The starting design was a nanobody (VHH) modelled against a largely helical face of its target, the archaeal large ribosomal subunit protein eL31.

Target sequence: MERVYTVPLGRAWNAQGYRRSEKAMTLLKEFTKRHMKPTEIVIDTAVNEAIWARGIYKPPRKIRVKMTRDGEGVVTVTMAEGEG

Starting nanobody: QLQLQESGPGLVKPSETLSLTCTVSGGSVIGSLIHLGWIRQPPGKGLEWIGHIFSSGKTYYEPSLENRVTISVDTSKNQFSLKLSSVTAADTAVYYCARYDGEKNSEHRGQGTLVTVSS

In silico complex, binder last:
């Protein structure tokens, strides 16, 4: 099962500045749990890099991802479109 | 068990290169969601992000420092390093190394080492 989401991360900017990118990762994982009900979440390195690309203070306010759930309930989160 | 330890000279002369090494024990400097970074705190100021390096080798640096900063990894020694060239008194700070684990959504940071830039 495959779904594309635009995940809102803007609430990460309400965190203390030095924790914003960390909070953005938490928000992404919480969104994934809520919408895909996974047994396990596997975040692709490109998604991790996109969230941290501008340092600890400046996560993206939203991120467009593809969530792929397998037969075991493992959800893999990748960048949508797959373009580099 | 996971520990990070900064090492390097505490005093650096202006115009020279600040060079620090972080030794990681109890965990690897390599991992799919592992990235390694340096931050600093100048006297009386907040934390400043310097940059980080991903296991892919891709680096991201604070734009104001980008021309002077190199972060590198030595996987054989389980270490990573910071080089900051052409230092001035403004670069005096406590420097911290950090390891971010995106799978566990956790950060481990060293104790910090004071580097003073002075004649």
């Amino acid at each position: 099962m495959e779904r594309v989401y635009t995940v809102p991360l803007g609430r990460a900017w309400n965190a203390q500045g030095y924790r914003r990118s960390e909070k953005a990762m938490t928000l992404l994982k919480e969104f994934t749990k809520r919408h895909m009900k996974p047994t396990e979440i596997v975040i692709d390195t490109a998604v991790n890099e996109a969230i941290w690309a501008r340092g600890i203070y400046k996560p993206p306010r939203k991120i467009r991802v593809k969530m792929t759930r397998d037969g075991e309930g493992v959800v893999t989160v990748t960048m949508a479109e797959g373009e580099g | 068990q996971l520990q990070l330890q900064e090492s390097g000279p505490g005093l650096v002369k202006p115009s020279e290169t600040l060079s620090l090494t972080c030794t990681v024990s109890g965990g690897s400097v390599i991992g799919s969601l592992i990235h390694l970074g340096w931050i600093r705190q100048p006297p009386g100021k907040g934390l400043e992000w310097i940059g980080h390096i991903f296991s892919s080798g891709k680096t991201y640096y604070e734009p104001s420092l980008e021309n002077r900063v190199t972060i590198s990894v030595d996987t054989s020694k389980n270490q990573f390093s910071l080089k900051l060239s052409s230092v001035t008194a403004a670069d005096t700070a406590v420097y911290y190394c950090a390891r971010y684990d995106g799978e566990k959504n956790s950060e481990h940071r060293g104790q910090g080492t004071l580097v003073t830039v002075s004649s």

All structures and binding outcomes described here were predicted by computation, not measured in an assay. Residues are numbered sequentially along each chain, not by an antibody scheme.

The interface centred on target Trp52, which was surrounded by binder His35, His52, Phe54 and Tyr100. In CDR1, Leu33 rested against target Ile43, Thr45 and Asn48, while CDR2 met target Glu49 and CDR3 hydrogen-bonded to target Thr26 and Lys29. Framework Trp49 lay along the target from Arg54 to Ile56.

The first candidate, S32I/K104Q, changed CDR1 Ser32 and CDR3 Lys104, which only grazed target Thr45 and Lys29, respectively. Predicted affinity was essentially unchanged, and the starting design was retained. Ile32 settled against Thr45, Gln104 made no lasting contact, and binder Lys58 gained a salt bridge to target Glu49, together bringing no net benefit.

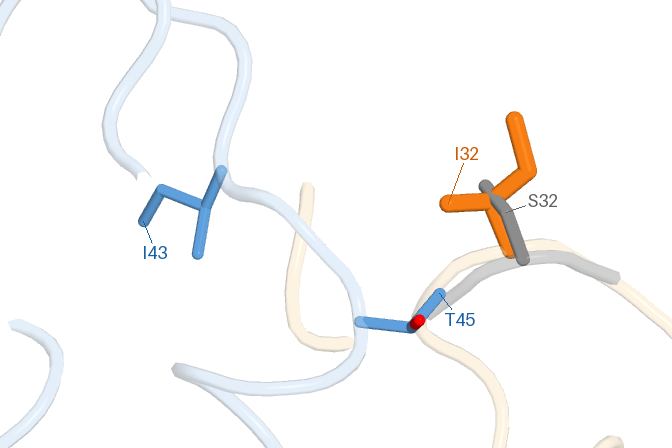
S32I beside target Ile43 and Thr45, with the old side chain in gray, the new one in orange and target residues in blue. Here and below, any dashes link polar atoms that lie close in one sampled model; only those that persist from model to model count as bonds in the text.

F54Y added a hydroxyl to the CDR2 ring that lay against target Glu49 and Trp52. This candidate underperformed the starting design in silico. It could not be placed reliably on the target, so a poor fit for the added polar group remained a conjecture.

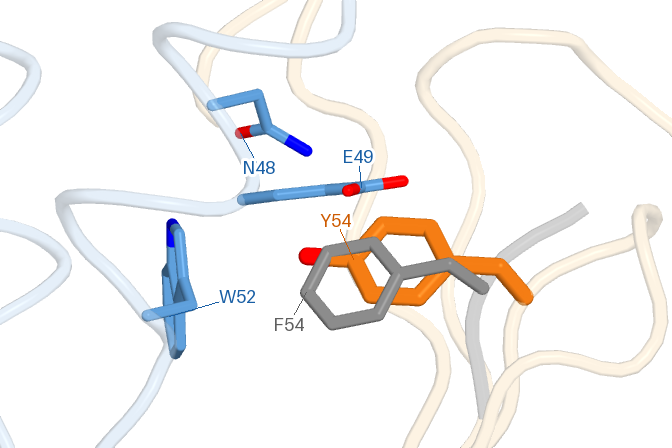
F54Y with target Asn48, Glu49 and Trp52.

In CDR3, G102A/N105G replaced Gly102, whose backbone hydrogen-bonded to target Lys29, and Asn105, which hydrogen-bonded to target Thr26. Predicted affinity decreased. No dependable binding geometry emerged, and the pair alone could not show which mutation was responsible.

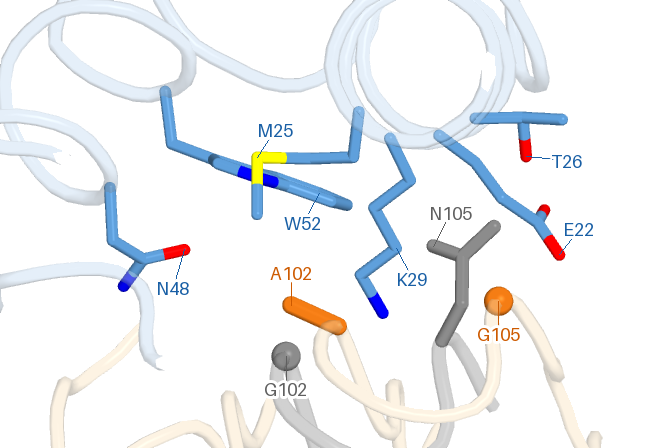
G102A/N105G with target residues including Thr26 and Lys29.

N105M exchanged the amide that bonded to target Thr26 for a longer, nonpolar side chain. The result was a fall in predicted affinity. Although the modelled complex was uncertain, methionine could not have reproduced the amide's hydrogen bonding, a plausible cause.

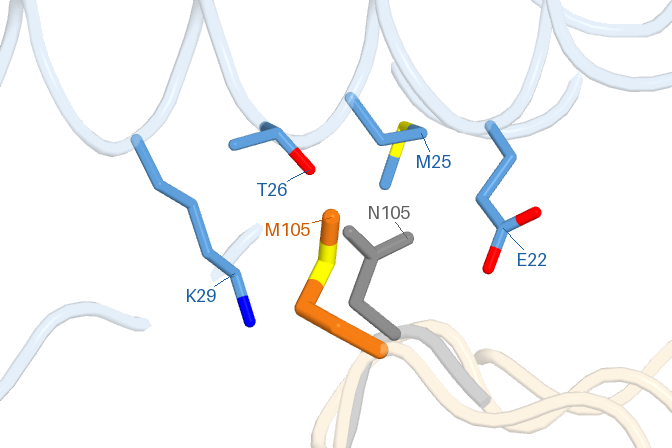
N105M near target Glu22, Met25, Thr26 and Lys29.

With F54N, a small polar side chain replaced the binder ring contacting target Glu49 and Trp52. The candidate underperformed by a wide margin in silico, and its position on the target was unresolved. Since tyrosine had cost less, the aromatic surface probably mattered here.

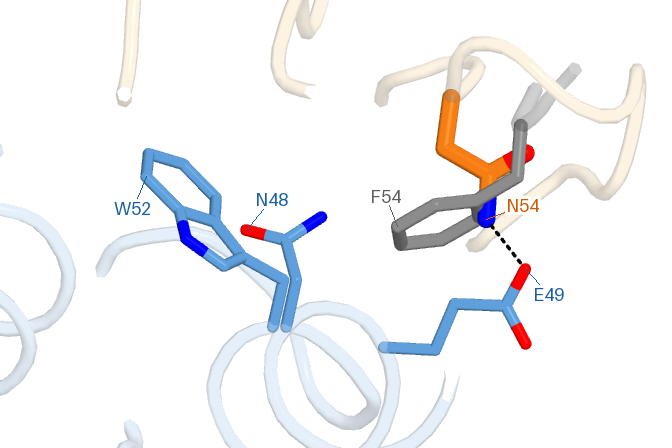
F54N with target Asn48, Glu49 and Trp52.

S56M altered the CDR2 serine that hydrogen-bonded to target Glu49. Predicted affinity dropped below that of the starting design. There was no trustworthy structure to inspect, but a bulky nonpolar group would presumably suit a carboxylate less well than a small hydroxyl.

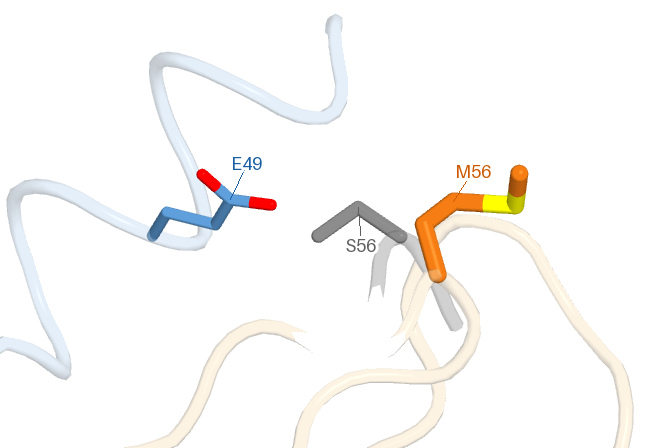
S56M beside target Glu49.

N105G was next tried alone, removing the binder side chain that bonded to target Thr26. It underperformed in silico, again without a well-defined complex. The mutation was thus unfavorable even without G102A, perhaps through the missing hydrogen bond or a more flexible loop.

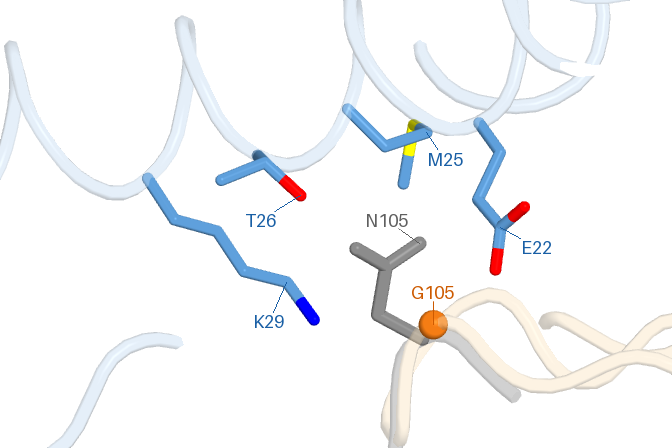
N105G near target Glu22, Met25, Thr26 and Lys29.

S32Y, still on the starting background, placed a tyrosine where the CDR1 serine had brushed target Thr45. Predicted affinity increased greatly, and this became the best design so far. Tyr32 hydrogen-bonded to the backbone of target Ile43, in a strand, which suggested that its long, rigid side chain carried a hydroxyl to a partner serine could not reach. Binder Tyr100 also gained contact with target Ile56, and binder Lys58 paired with target Glu49. That salt bridge had accompanied S32I/K104Q without a net gain, making it an unlikely sole explanation.

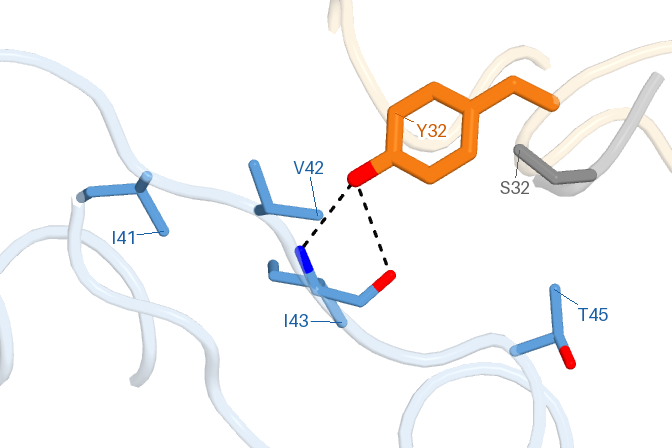
S32Y alongside target Ile41, Val42, Ile43 and Thr45.

From this new background, Y32F removed the hydroxyl that bonded to the backbone of target Ile43. Predicted affinity decreased sharply, so Tyr32 was kept. Phe32 leaned on target Thr45, much as isoleucine had, implying that tyrosine's advantage lay in its hydrogen bond more than its bulk.

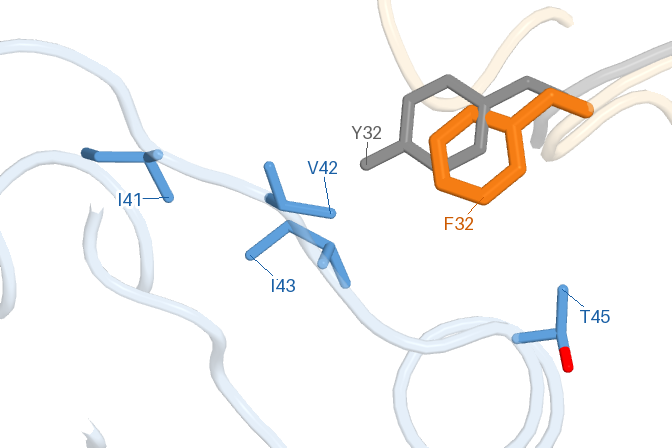
Y32F alongside target Ile41, Val42, Ile43 and Thr45.

N105S shortened binder Asn105, which in the S32Y design hydrogen-bonded to both Thr26 and Lys29 of the target. The candidate underperformed the best design so far in silico. Ser105 held only the bond to Lys29, and binder Trp49 lost contact with target Ile56. Serine was probably too short to span the two helical residues.

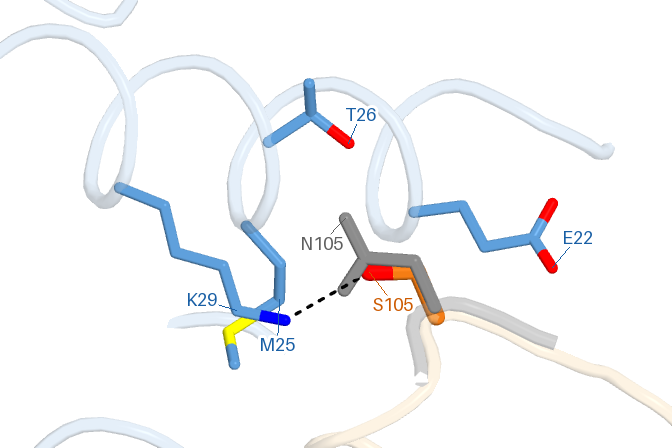
N105S near target Glu22, Met25, Thr26 and Lys29.

G102P/N105Q changed both the binder glycine whose backbone bonded to target Lys29 and the asparagine that bridged target Thr26 and Lys29. A large decrease in predicted affinity followed. Pro102 preserved the backbone bond and touched target Met25 and Trp52, while the backbone of binder Leu33 gained a hydrogen bond to target Asn48. Gln105 bonded only to Thr26. The added contacts may have come at the price of a strained loop.

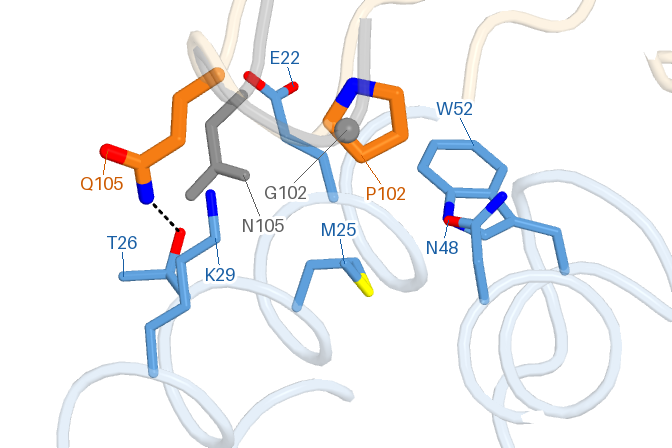
G102P/N105Q with target residues including Met25, Thr26, Lys29 and Trp52.

L33H introduced a polar ring in place of the CDR1 leucine, which now sat against target Thr45 and Asn48. In silico, it fell far short of the S32Y design. No reliable arrangement was found, though histidine may have matched this surface poorly in shape or polarity.

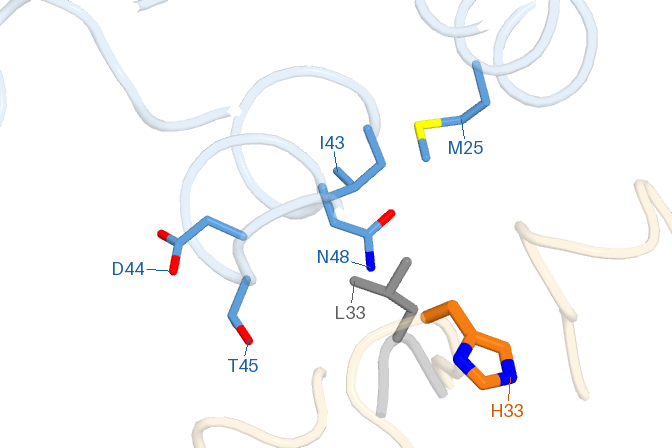
L33H with target residues including Ile43, Thr45 and Asn48.

L33Y/Y100N enlarged that same leucine beside target Thr45 and Asn48, and shrank the CDR3 tyrosine lying on target Trp52 and Ile56. Predicted affinity fell steeply, and the binding mode was left undetermined. Crowding in CDR1, lost packing in CDR3 or both could have contributed.

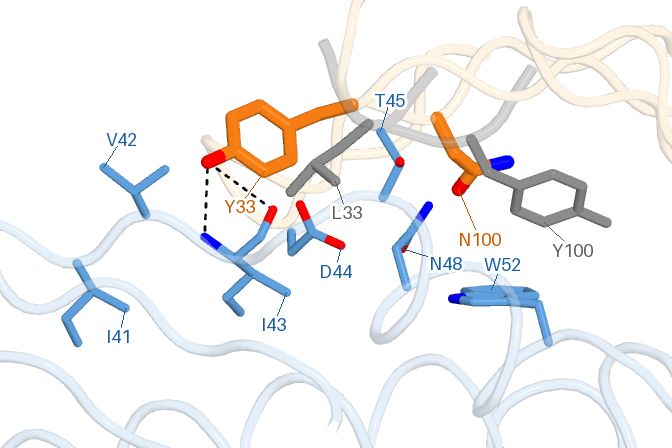
L33Y/Y100N with target residues including Thr45, Asn48 and Trp52.

L33M put an unbranched hydrophobic chain at the leucine's contact with target Thr45 and Asn48. This candidate markedly underperformed in silico. Met33 touched target Ile43 and Asn48 but no longer Thr45, a modest shift that did not readily explain so large a loss. Taken with the other mutations here, it suggested a preference for leucine's branched shape over hydrophobicity alone.

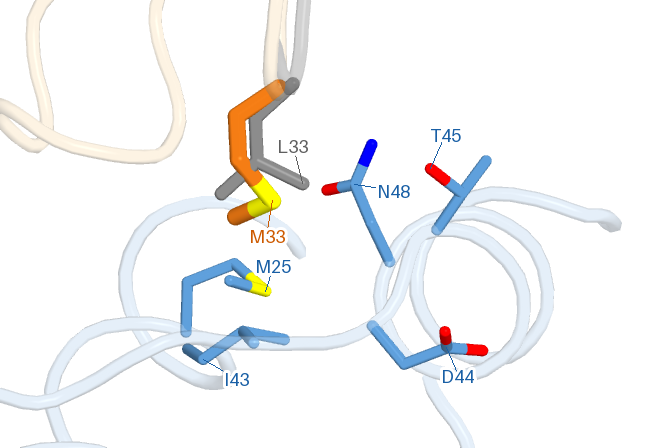
L33M with target residues including Ile43, Thr45 and Asn48.

G102P alone replaced the binder glycine whose backbone bonded to target Lys29. Relative to the S32Y design, predicted affinity decreased. Proline again kept that bond and met target Met25 and Trp52, and the backbone of binder Leu33 again bonded to target Asn48, but binder Asn105 lost its bond to target Thr26. Stiffening the loop may have displaced this nearby residue. The larger loss with G102P/N105Q suggested that glutamine had added a cost of its own.

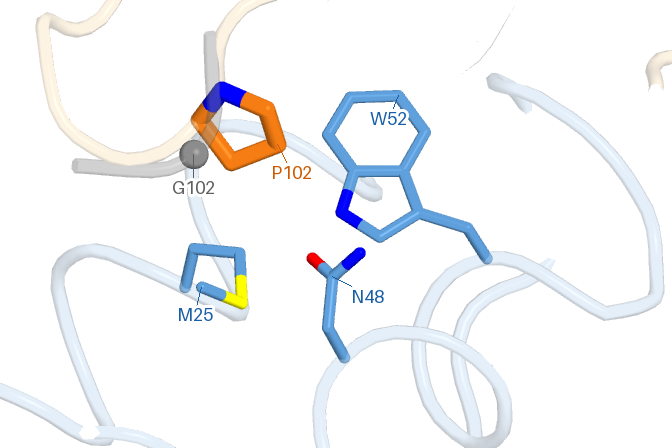
G102P near target Met25, Asn48 and Trp52.

Y100R/S106H changed binder Tyr100, which rested on target Trp52 and Ile56, and Ser106, which lay marginally in touch with target Glu22. The candidate outperformed the best design so far in silico, and both mutations were kept. Arg100 lay against Trp52 and Glu22 and formed a salt bridge with the latter, while binder Asn105 gained a hydrogen bond to the Glu22 backbone. His106 had no persistent target contact. Arginine plausibly suited a site offering both an aromatic ring and a carboxylate, but neither mutation was tested alone, so the gain belonged to the pair.

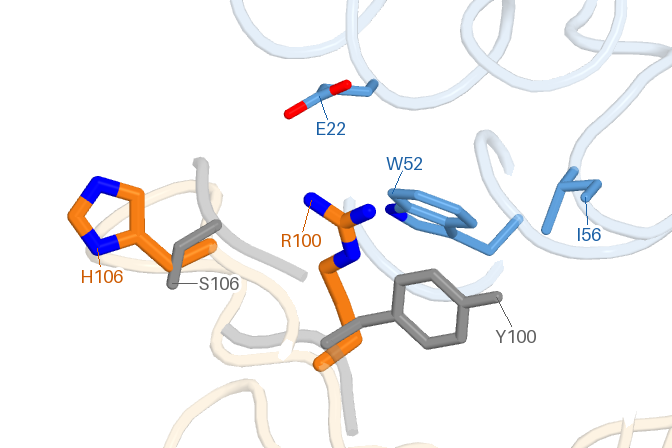
Y100R/S106H with target Glu22, Trp52 and Ile56.

The best design overall was therefore S32Y/Y100R/S106H. It far outperformed the starting nanobody in silico, and its interface was predicted with moderate confidence.

Final sequence: QLQLQESGPGLVKPSETLSLTCTVSGGSVIGYLIHLGWIRQPPGKGLEWIGHIFSSGKTYYEPSLENRVTISVDTSKNQFSLKLSSVTAADTAVYYCARRDGEKNHEHRGQGTLVTVSS

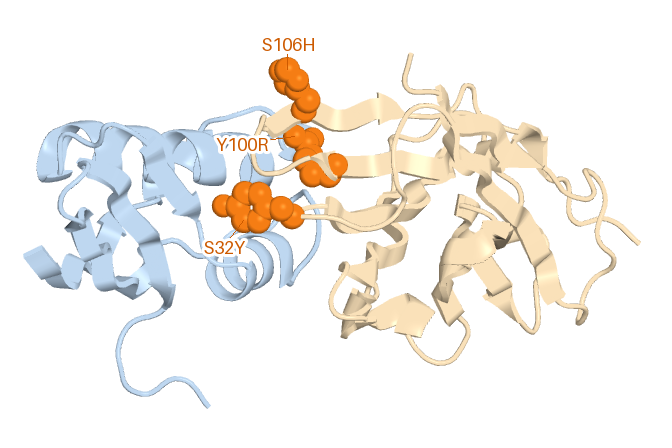
The whole final complex, with the target in pale blue, the binder in pale orange and the side chains changed by S32Y/Y100R/S106H as orange spheres.

Overall, the predictions favored a binder that enclosed target Trp52 and placed polar groups precisely around it. In CDR1, this meant tyrosine at position 32, to reach the backbone of target Ile43, and a branched leucine at 33. In CDR2, it meant phenylalanine at 54 against Trp52 and a small hydroxyl side chain at 56 facing target Glu49, with Lys58 supplying a countercharge. In CDR3, the predictions favored glycine at 102 beside target Lys29, asparagine at 105 for target Thr26, and arginine at 100 near target Glu22, the last tested only with His106. They disfavored removing the Tyr32 hydroxyl, reshaping Leu33, making Phe54 more polar, trading hydrogen-bonding side chains for methionine, resizing Asn105 or putting proline at 102, even where the change created new contacts.